# Fitting a minibinder to the helices of a transglycosylase

The site on this Bacillota transglycosylase poses a problem of mixed chemistry: its helices display aromatic and aliphatic side chains among charged ones. A binder must cover the oily surfaces without leaving polar groups buried and unpaired.

Target sequence: MKNTYCDKCKKGFIVEVKSEQLEGNIERVYFTCPHCGEDYTSYYTNVLVQIKQRKVRELAEKFEKERNPLKAEKIFKQYQKAKKTVGEEMEKLRKRIQASTN

Starting minibinder, 90 residues: MVRYFALRVKNGVGVIVYDEDGRPVLMAVLYKDGRPLILSPDEIRSLDYEVLDEGEMPESDASRLAREMLMGFIPSPRVLVFEVRELLSQ

The predicted pose of the binder on its target:
Amino acid sequence: MKNTYCDKCKKGFIVEVKSEQLEGNIERVYFTCPHCGEDYTSYYTNVLVQIKQRKVRELAEKFEKERNPLKAEKIFKQYQKAKKTVGEEMEKLRKRIQASTN
Amino acid sequence: MVRYFALRVKNGVGVIVYDEDGRPVLMAVLYKDGRPLILSPDEIRSLDYEVLDEGEMPESDASRLAREMLMGFIPSPRVLVFEVRELLSQ
């Protein structure tokens, strides 16, 4: 992802995440530059990916609150593993969508 | 390799990434309420921030970090610092 601001108009903005339903129970998560209307896809998701994403956020919050260094390290390792799983599932989904557009 | 700055900002965290020419190519800020903000170079100059870490990383790592911020995976300075260190150790 190379966009830290709108590539088209070069202005920053607050990202308002939007979604649209695609075929196969797939959701495209995207945002639009409020200055020029340019559309940017952030990622694709489905129910399985969403469940795994929720787990990642829960682990991140748990890590933030844990003050015991040994317990915190274990939680951080679980967080990393959960993120890897989400990344793998999202990549499979993205490849499936790109293949279907050929 | 790109140059990155991991930041604490007033209600959240941020990352700025510069390419080899010193041009900003990735600027993202995540507030504690989960609202990400993509900033222009001009907006960065007006931020009140603390640099938590800085260095260089592969562009692919910087892109993954930005994506994780957009997903709300990095809610705090503690998570940001640990994530950056983990990315660099791979």

All structures here, and all judgments of how an edit affects binding, are computed rather than measured. Each round edits the best design so far and is compared with it. Edits always concern the binder, and three-letter names denote target residues unless assigned to the binder.

## The strands and a loop

Round 1 changes leucine 37 to isoleucine and proline 75 to glycine. The leucine, in strand 4, rests on Ile14, and the loop proline on Ala60. With these edits applied, predicted binding is reduced. No reliable pose emerges. Glycine may loosen the loop, but the edits cannot be separated.

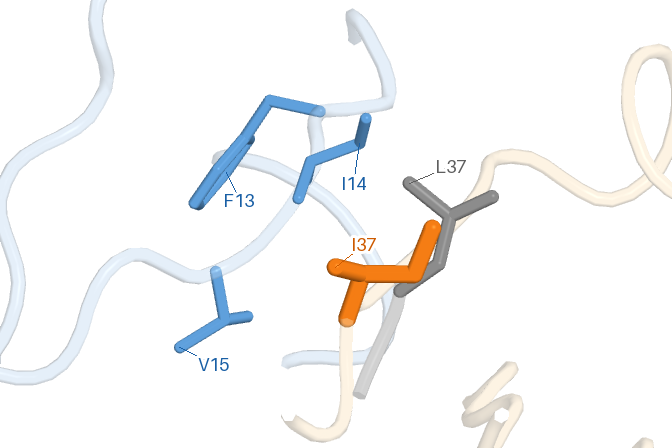
Leucine 37 to isoleucine, overlaid on the earlier pose, with the old side chain gray, the new one orange, and target Phe13, Ile14 and Val15 blue. Throughout, dashed lines are the polar contacts of just the one model drawn; the text goes by what most predictions agree on, which may be fewer bonds.

Round 2 changes proline 24 to aspartate, at a loop position that grazes Tyr5. Under this edit, the modelled interface becomes stronger, and the aspartate is carried forward. It makes no lasting target contact. The binder's Arg78 replaces its Ser76 in packing against Glu64, which hardly explains the gain.

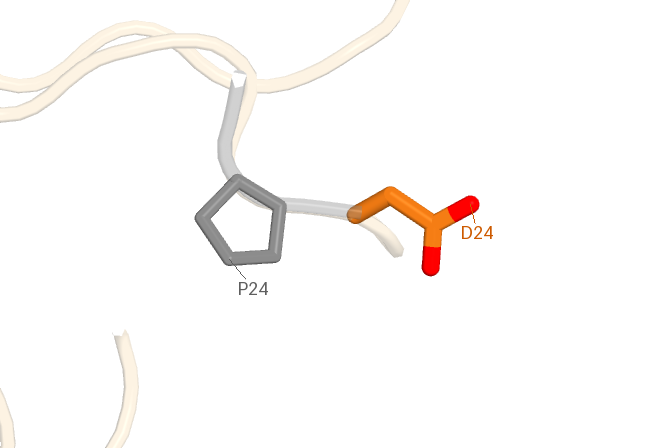
Proline 24 to aspartate, with no target residue close enough to draw.

## Helix 3 and the loop before it

Round 3 changes alanine 66 to valine in helix 2, and phenylalanine 82 to arginine and glutamate 83 to phenylalanine in helix 3. The alanine touches Met1, the ring lies against Phe63 and Phe76, and the glutamate bonds to Gln80 and Lys83. With these edits, affinity is expected to decrease. The pose shifts, and valine makes no steady contact. Arginine pairs with Glu73 but leaves Phe63, while the new phenylalanine only brushes Lys83. The new salt bridge apparently cannot repay these losses.

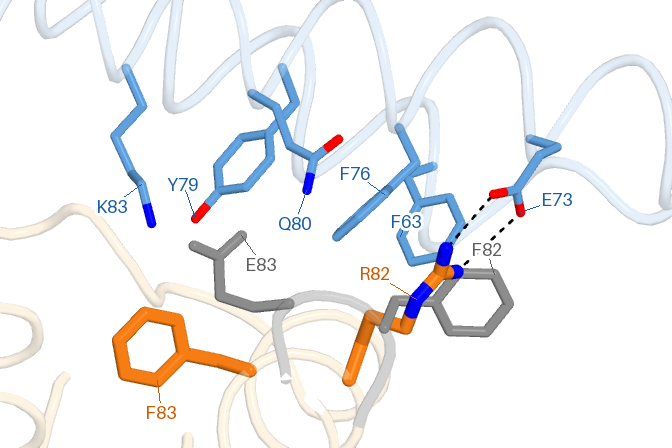
Phenylalanine 82 to arginine and glutamate 83 to phenylalanine, near target Phe63, Glu73, Phe76 and Lys83.

Round 4 changes leucine 37 to isoleucine, serine 76 to glutamine and glutamate 86 to glutamine. The leucine now lacks a steady partner, the loop serine hydrogen-bonds to Glu64, and the glutamate, in helix 3, touches Phe76. Computed affinity turns out lower. Glutamine 76 lies against Glu61 and Glu64, and glutamine 86 bonds to Gln80. Losing the serine's hydrogen bond may contribute.

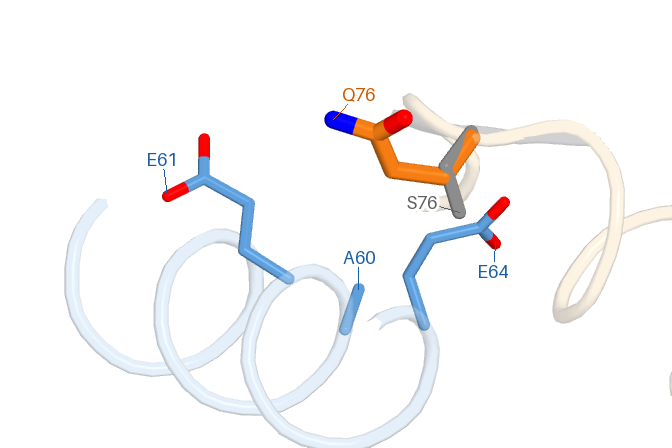
Serine 76 to glutamine near target Glu61 and Glu64, with the old binder overlaid on the new pose.

Round 5 changes proline 36 to alanine, phenylalanine 73 to tyrosine and phenylalanine 82 to glutamine. The strand proline has no stable contact. Ring 73, in the loop, sits among Gln53, Val56, Arg57, Lys83 and Val86, and ring 82 meets Phe63 and Phe76. With all three applied, predicted binding is greatly reduced. There is no dependable pose from which to assign a cause.

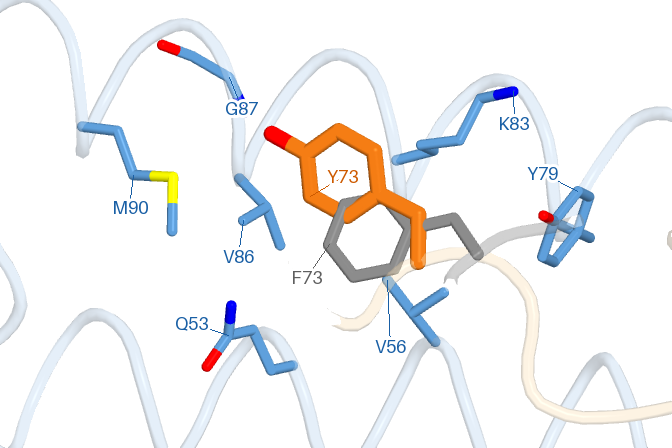
Phenylalanine 73 to tyrosine, among target Gln53, Val56, Tyr79, Lys83 and Val86.

Round 6 changes serine 40 to aspartate, leucine 70 to glycine and phenylalanine 82 to tryptophan. Only the phenylalanine has steady partners, Phe63 and Phe76. Under these edits, the modelled interface becomes much weaker. The binder cannot be placed with confidence. Glycine may destabilize helix 2, or tryptophan may be too bulky.

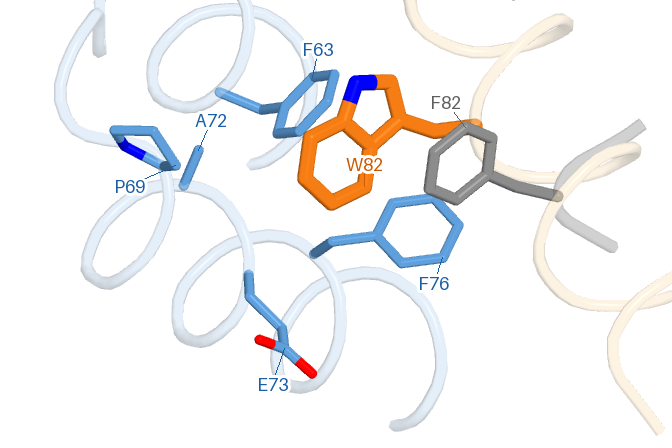
Phenylalanine 82 to tryptophan, beside target Phe63, Glu73 and Phe76.

Round 7 changes leucine 26 to methionine, leucine 37 to alanine and glycine 72 to alanine. Leucine 26, in strand 3, skims Thr4, leucine 37 has no regular partner, and the loop glycine skims Arg57. Affinity is expected to decrease sharply. No clear pose results, and such faint contacts explain little. Perhaps the loop needs a backbone shape that glycine permits.

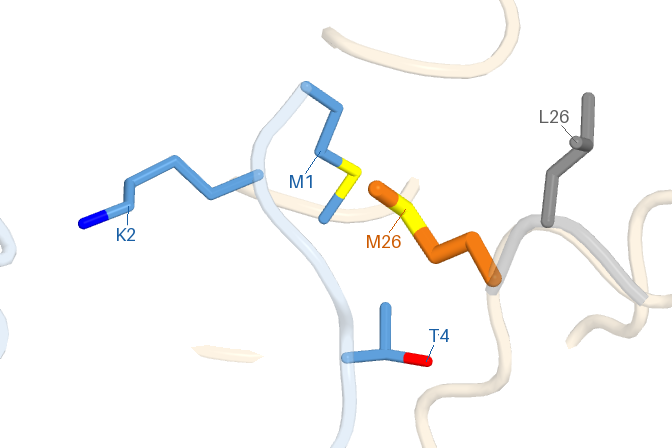
Leucine 26 to methionine, overlaid on the earlier pose near target Met1, Lys2 and Thr4.

Round 8 changes only phenylalanine 82 to glutamine, opposite Phe63 and Phe76. Predicted affinity turns out about unchanged, and the edit is not kept. Glutamine reaches both target rings, suggesting that this position need not be aromatic. This edit alone therefore does not account for round 5.

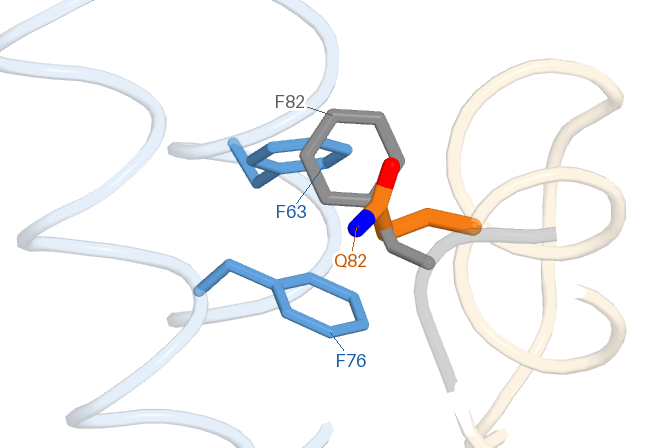
Phenylalanine 82 to glutamine, with target Phe63 and Phe76.

## From helix 2 across to helix 3

Round 9 changes alanine 28 to serine, proline 36 to glutamate and methionine 71 to arginine. The first two are strand residues without lasting contacts. The methionine, in helix 2, nestles against Tyr43 and Met90, and its backbone bonds to Arg57. With these edits applied, predicted binding is greatly reduced. The pose is uncertain, but placing a charge against those largely nonpolar partners is a plausible cost.

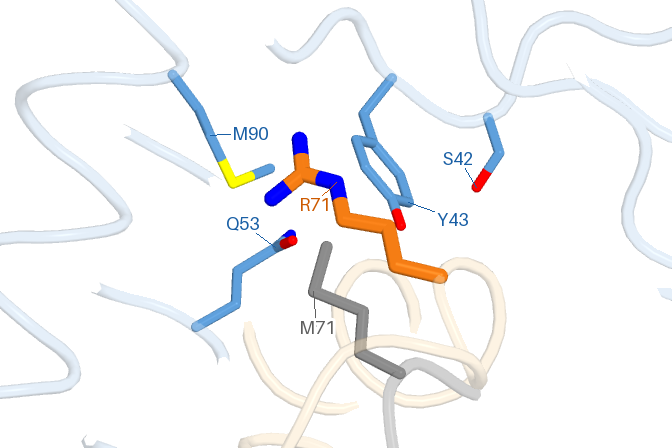
Methionine 71 to arginine, overlaid on the earlier pose near target Tyr43, Gln53 and Met90.

Round 10 changes leucine 37 to isoleucine, phenylalanine 82 to tyrosine and glutamate 83 to glutamine. The leucine has no steady partner, the ring meets Phe63 and Phe76, and the glutamate has a hydrogen bond to Gln80 and a salt bridge to Lys83. The modelled interface becomes stronger, and all three edits are carried forward.

Isoleucine touches Ile14, while nearby binder residues gain contacts with Tyr5, Phe13 and Val15. Tyrosine keeps both aromatic partners, and glutamine hydrogen-bonds to Gln80 and Lys83. A neutral amide thus seems able to replace the charge, although no single edit can take the credit.

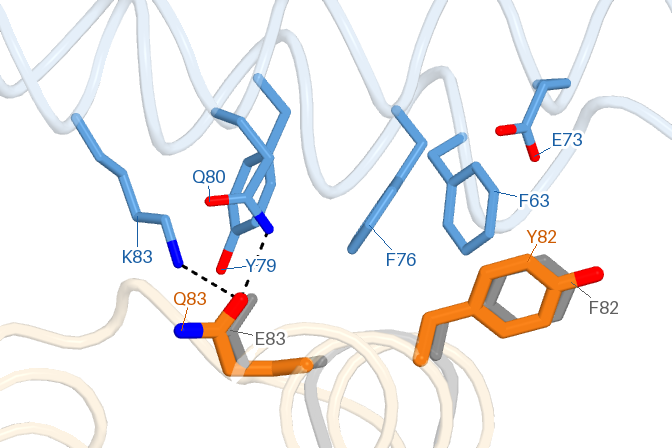
Glutamate 83 to glutamine and phenylalanine 82 to tyrosine, facing target Phe63, Phe76, Gln80 and Lys83.

Round 11 changes glutamate 43 to tyrosine and methionine 71 to glutamine. The glutamate, in helix 1, grazes Gly12, and the methionine lies against Tyr43 and Met90. Affinity is expected to decrease steeply. The new tyrosine finds no steady partner, while glutamine keeps the methionine's packing partners but loses the backbone bond to Arg57. An amide may be too polar for this spot.

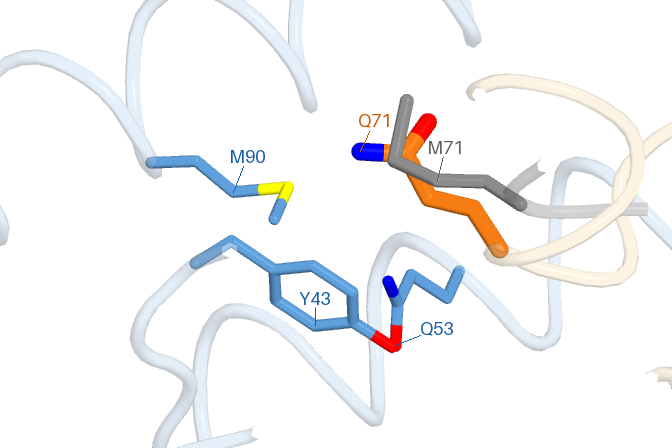
Methionine 71 to glutamine, beside target Tyr43, Gln53 and Met90.

Round 12 changes serine 76 to aspartate and arginine 78 to tyrosine. The serine bonds to Glu64, and the arginine, in helix 3, to the backbone of Phe63, Glu64 and Glu66. Computed affinity turns out far lower. No trustworthy pose remains. Aspartate may repel Glu64, and tyrosine probably cannot reproduce the arginine's hydrogen bonds.

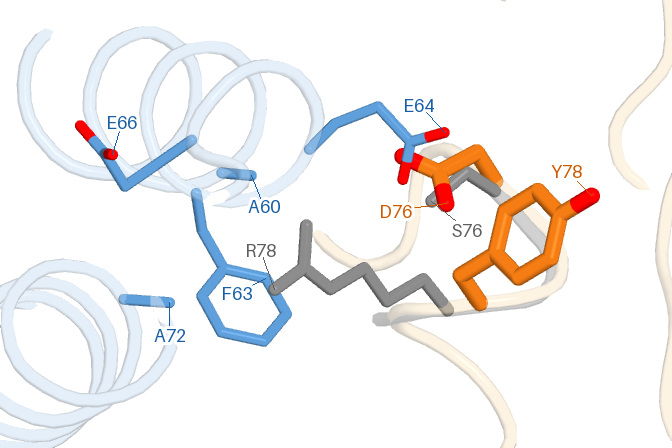
Arginine 78 to tyrosine and serine 76 to aspartate, overlaid on the earlier pose near target Phe63, Glu64 and Glu66.

Round 13 changes phenylalanine 73 to tyrosine and glutamate 86 to tyrosine. The ring contacts Gln53, Val56, Arg57 and Lys83, and the glutamate contacts Phe76 and Gln80. With both applied, predicted binding is enhanced, and both are carried forward.

The pose shifts. Tyrosine 73 leaves Arg57, adds a hydrogen bond to Gln53 and preserves the backbone bond to Tyr79. Tyrosine 86 offers Phe76 and Gln80 a broader surface. Either could explain the gain, and tyrosine 73, also present in round 5, is evidently acceptable in this setting.

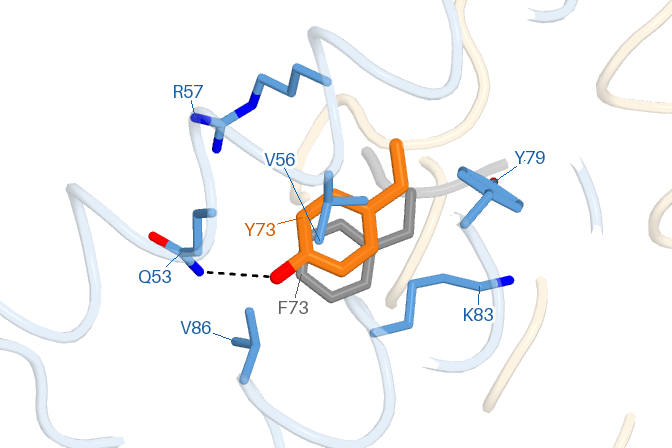
Phenylalanine 73 to tyrosine, with target Gln53, Val56, Arg57, Tyr79 and Lys83.

Round 14 changes leucine 26 to phenylalanine, proline 41 to tyrosine and methionine 71 to isoleucine. The leucine has no stable contact, the helix 1 proline brushes Met1, and the methionine rests on Tyr43. The modelled interface becomes weaker. Neither new ring engages the target, isoleucine loses Tyr43, and the binder's Tyr73 loses its bond to Gln53. The branched side chain may lack methionine's reach.

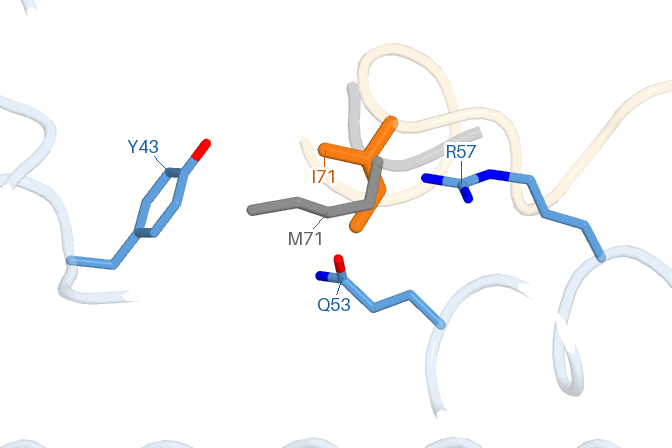
Methionine 71 to isoleucine, near target Tyr43, Gln53 and Arg57.

Round 15 changes methionine 71 to phenylalanine and tyrosine 73 to aspartate. The methionine touches Tyr43, and the tyrosine sits among Gln53, Val56 and Lys83. Affinity is expected to decrease greatly. In a shifted pose, phenylalanine meets Phe31, Ser42 and Tyr43, and aspartate forms a salt bridge with Arg57. These contacts probably cannot replace the packing of the lost ring.

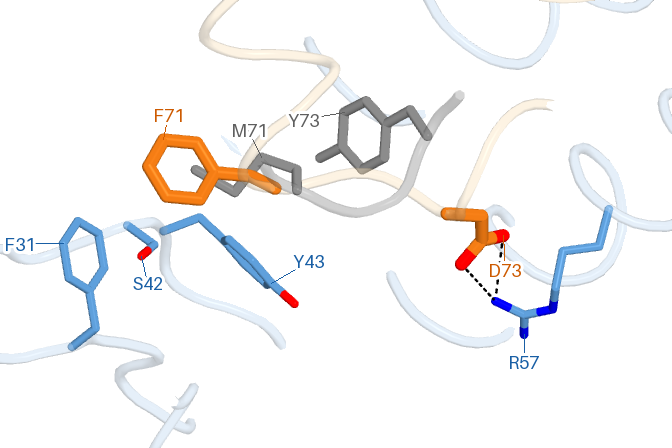
Tyrosine 73 to aspartate and methionine 71 to phenylalanine near target Phe31, Tyr43 and Arg57, with the old binder overlaid on the new pose.

## The acidic patch and strand 1

Round 16 changes serine 76 to histidine, where the serine bonds to Glu64. Predicted affinity turns out about the same, and serine stays. Histidine bonds to Glu61 and lies against both glutamates, apparently an even trade.

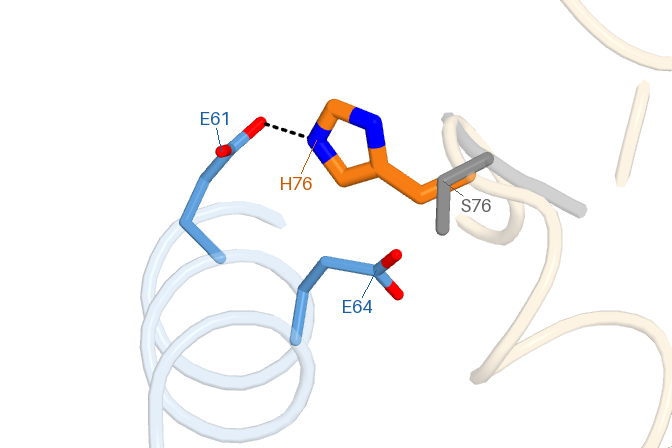
Serine 76 to histidine, beside target Glu61 and Glu64.

Round 17 changes valine 9 to isoleucine, at a strand 1 position without steady target contact. Predicted binding is roughly maintained, and valine stays. Isoleucine also finds no partner, which probably explains the indifference.

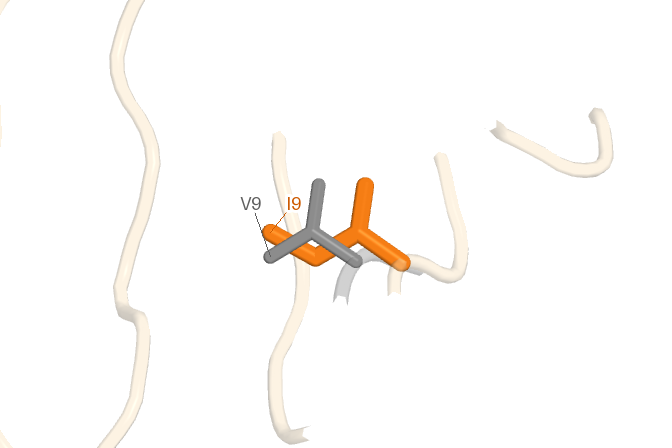
Valine 9 to isoleucine, with no target residue near enough to show.

Round 18 changes arginine 78 to valine. The arginine leans on Phe63 and Glu64 and bonds to their backbone and that of Glu66, close to the like charge of Arg67. Under this edit, the modelled interface becomes much weaker. No reliable pose survives. This lone edit suggests that the arginine's reach and hydrogen bonds far outweigh any repulsion.

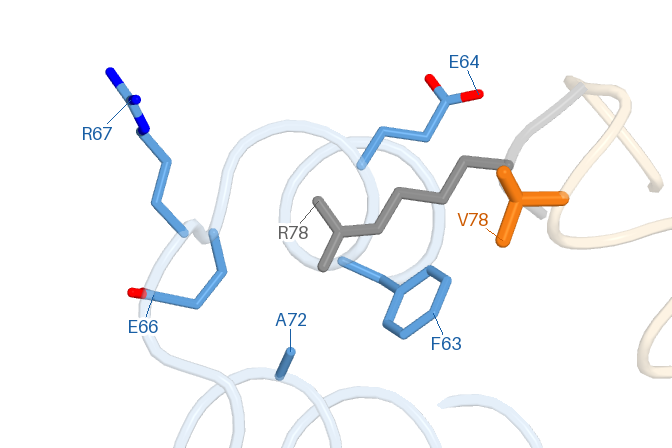
Arginine 78 to valine, near target Phe63, Glu64, Glu66 and Arg67.

## The whole interface

The best design comes from round 13 and is predicted to bind far better than the start. It carries aspartate 24, isoleucine 37, glutamine 83, and tyrosines 73, 82 and 86.

Final sequence: MVRYFALRVKNGVGVIVYDEDGRDVLMAVLYKDGRPIILSPDEIRSLDYEVLDEGEMPESDASRLAREMLMGYIPSPRVLVYQVRYLLSQ

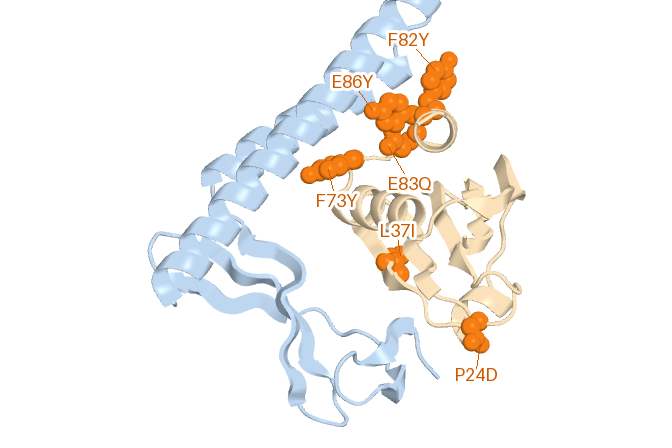
The final complex, target pale blue and binder pale orange, with side chains that differ from the start as orange spheres.

The predictions favor an interface carried by helix 2, helix 3 and the loop between them. They favor a flexible, nonpolar methionine at binder position 71 against Tyr43, an aromatic ring at 73 beside Gln53, Val56 and Lys83, and arginine at 78 to bond with the target backbone. Along helix 3, the favored combination has tyrosines at 82 and 86 against Phe76, though glutamine also serves at 82, and a hydrogen-bonding side chain at 83 for Gln80 and Lys83. Position 76 accepts serine or histidine, and aspartate is preferred to proline at 24 for reasons the contacts leave unclear.

The clearest thing to avoid is a short, nonpolar side chain at 78. On the less direct evidence of combined edits, the predictions also discourage replacing methionine 71, placing acids at 73 or 76, and introducing glycine at 70 or 75.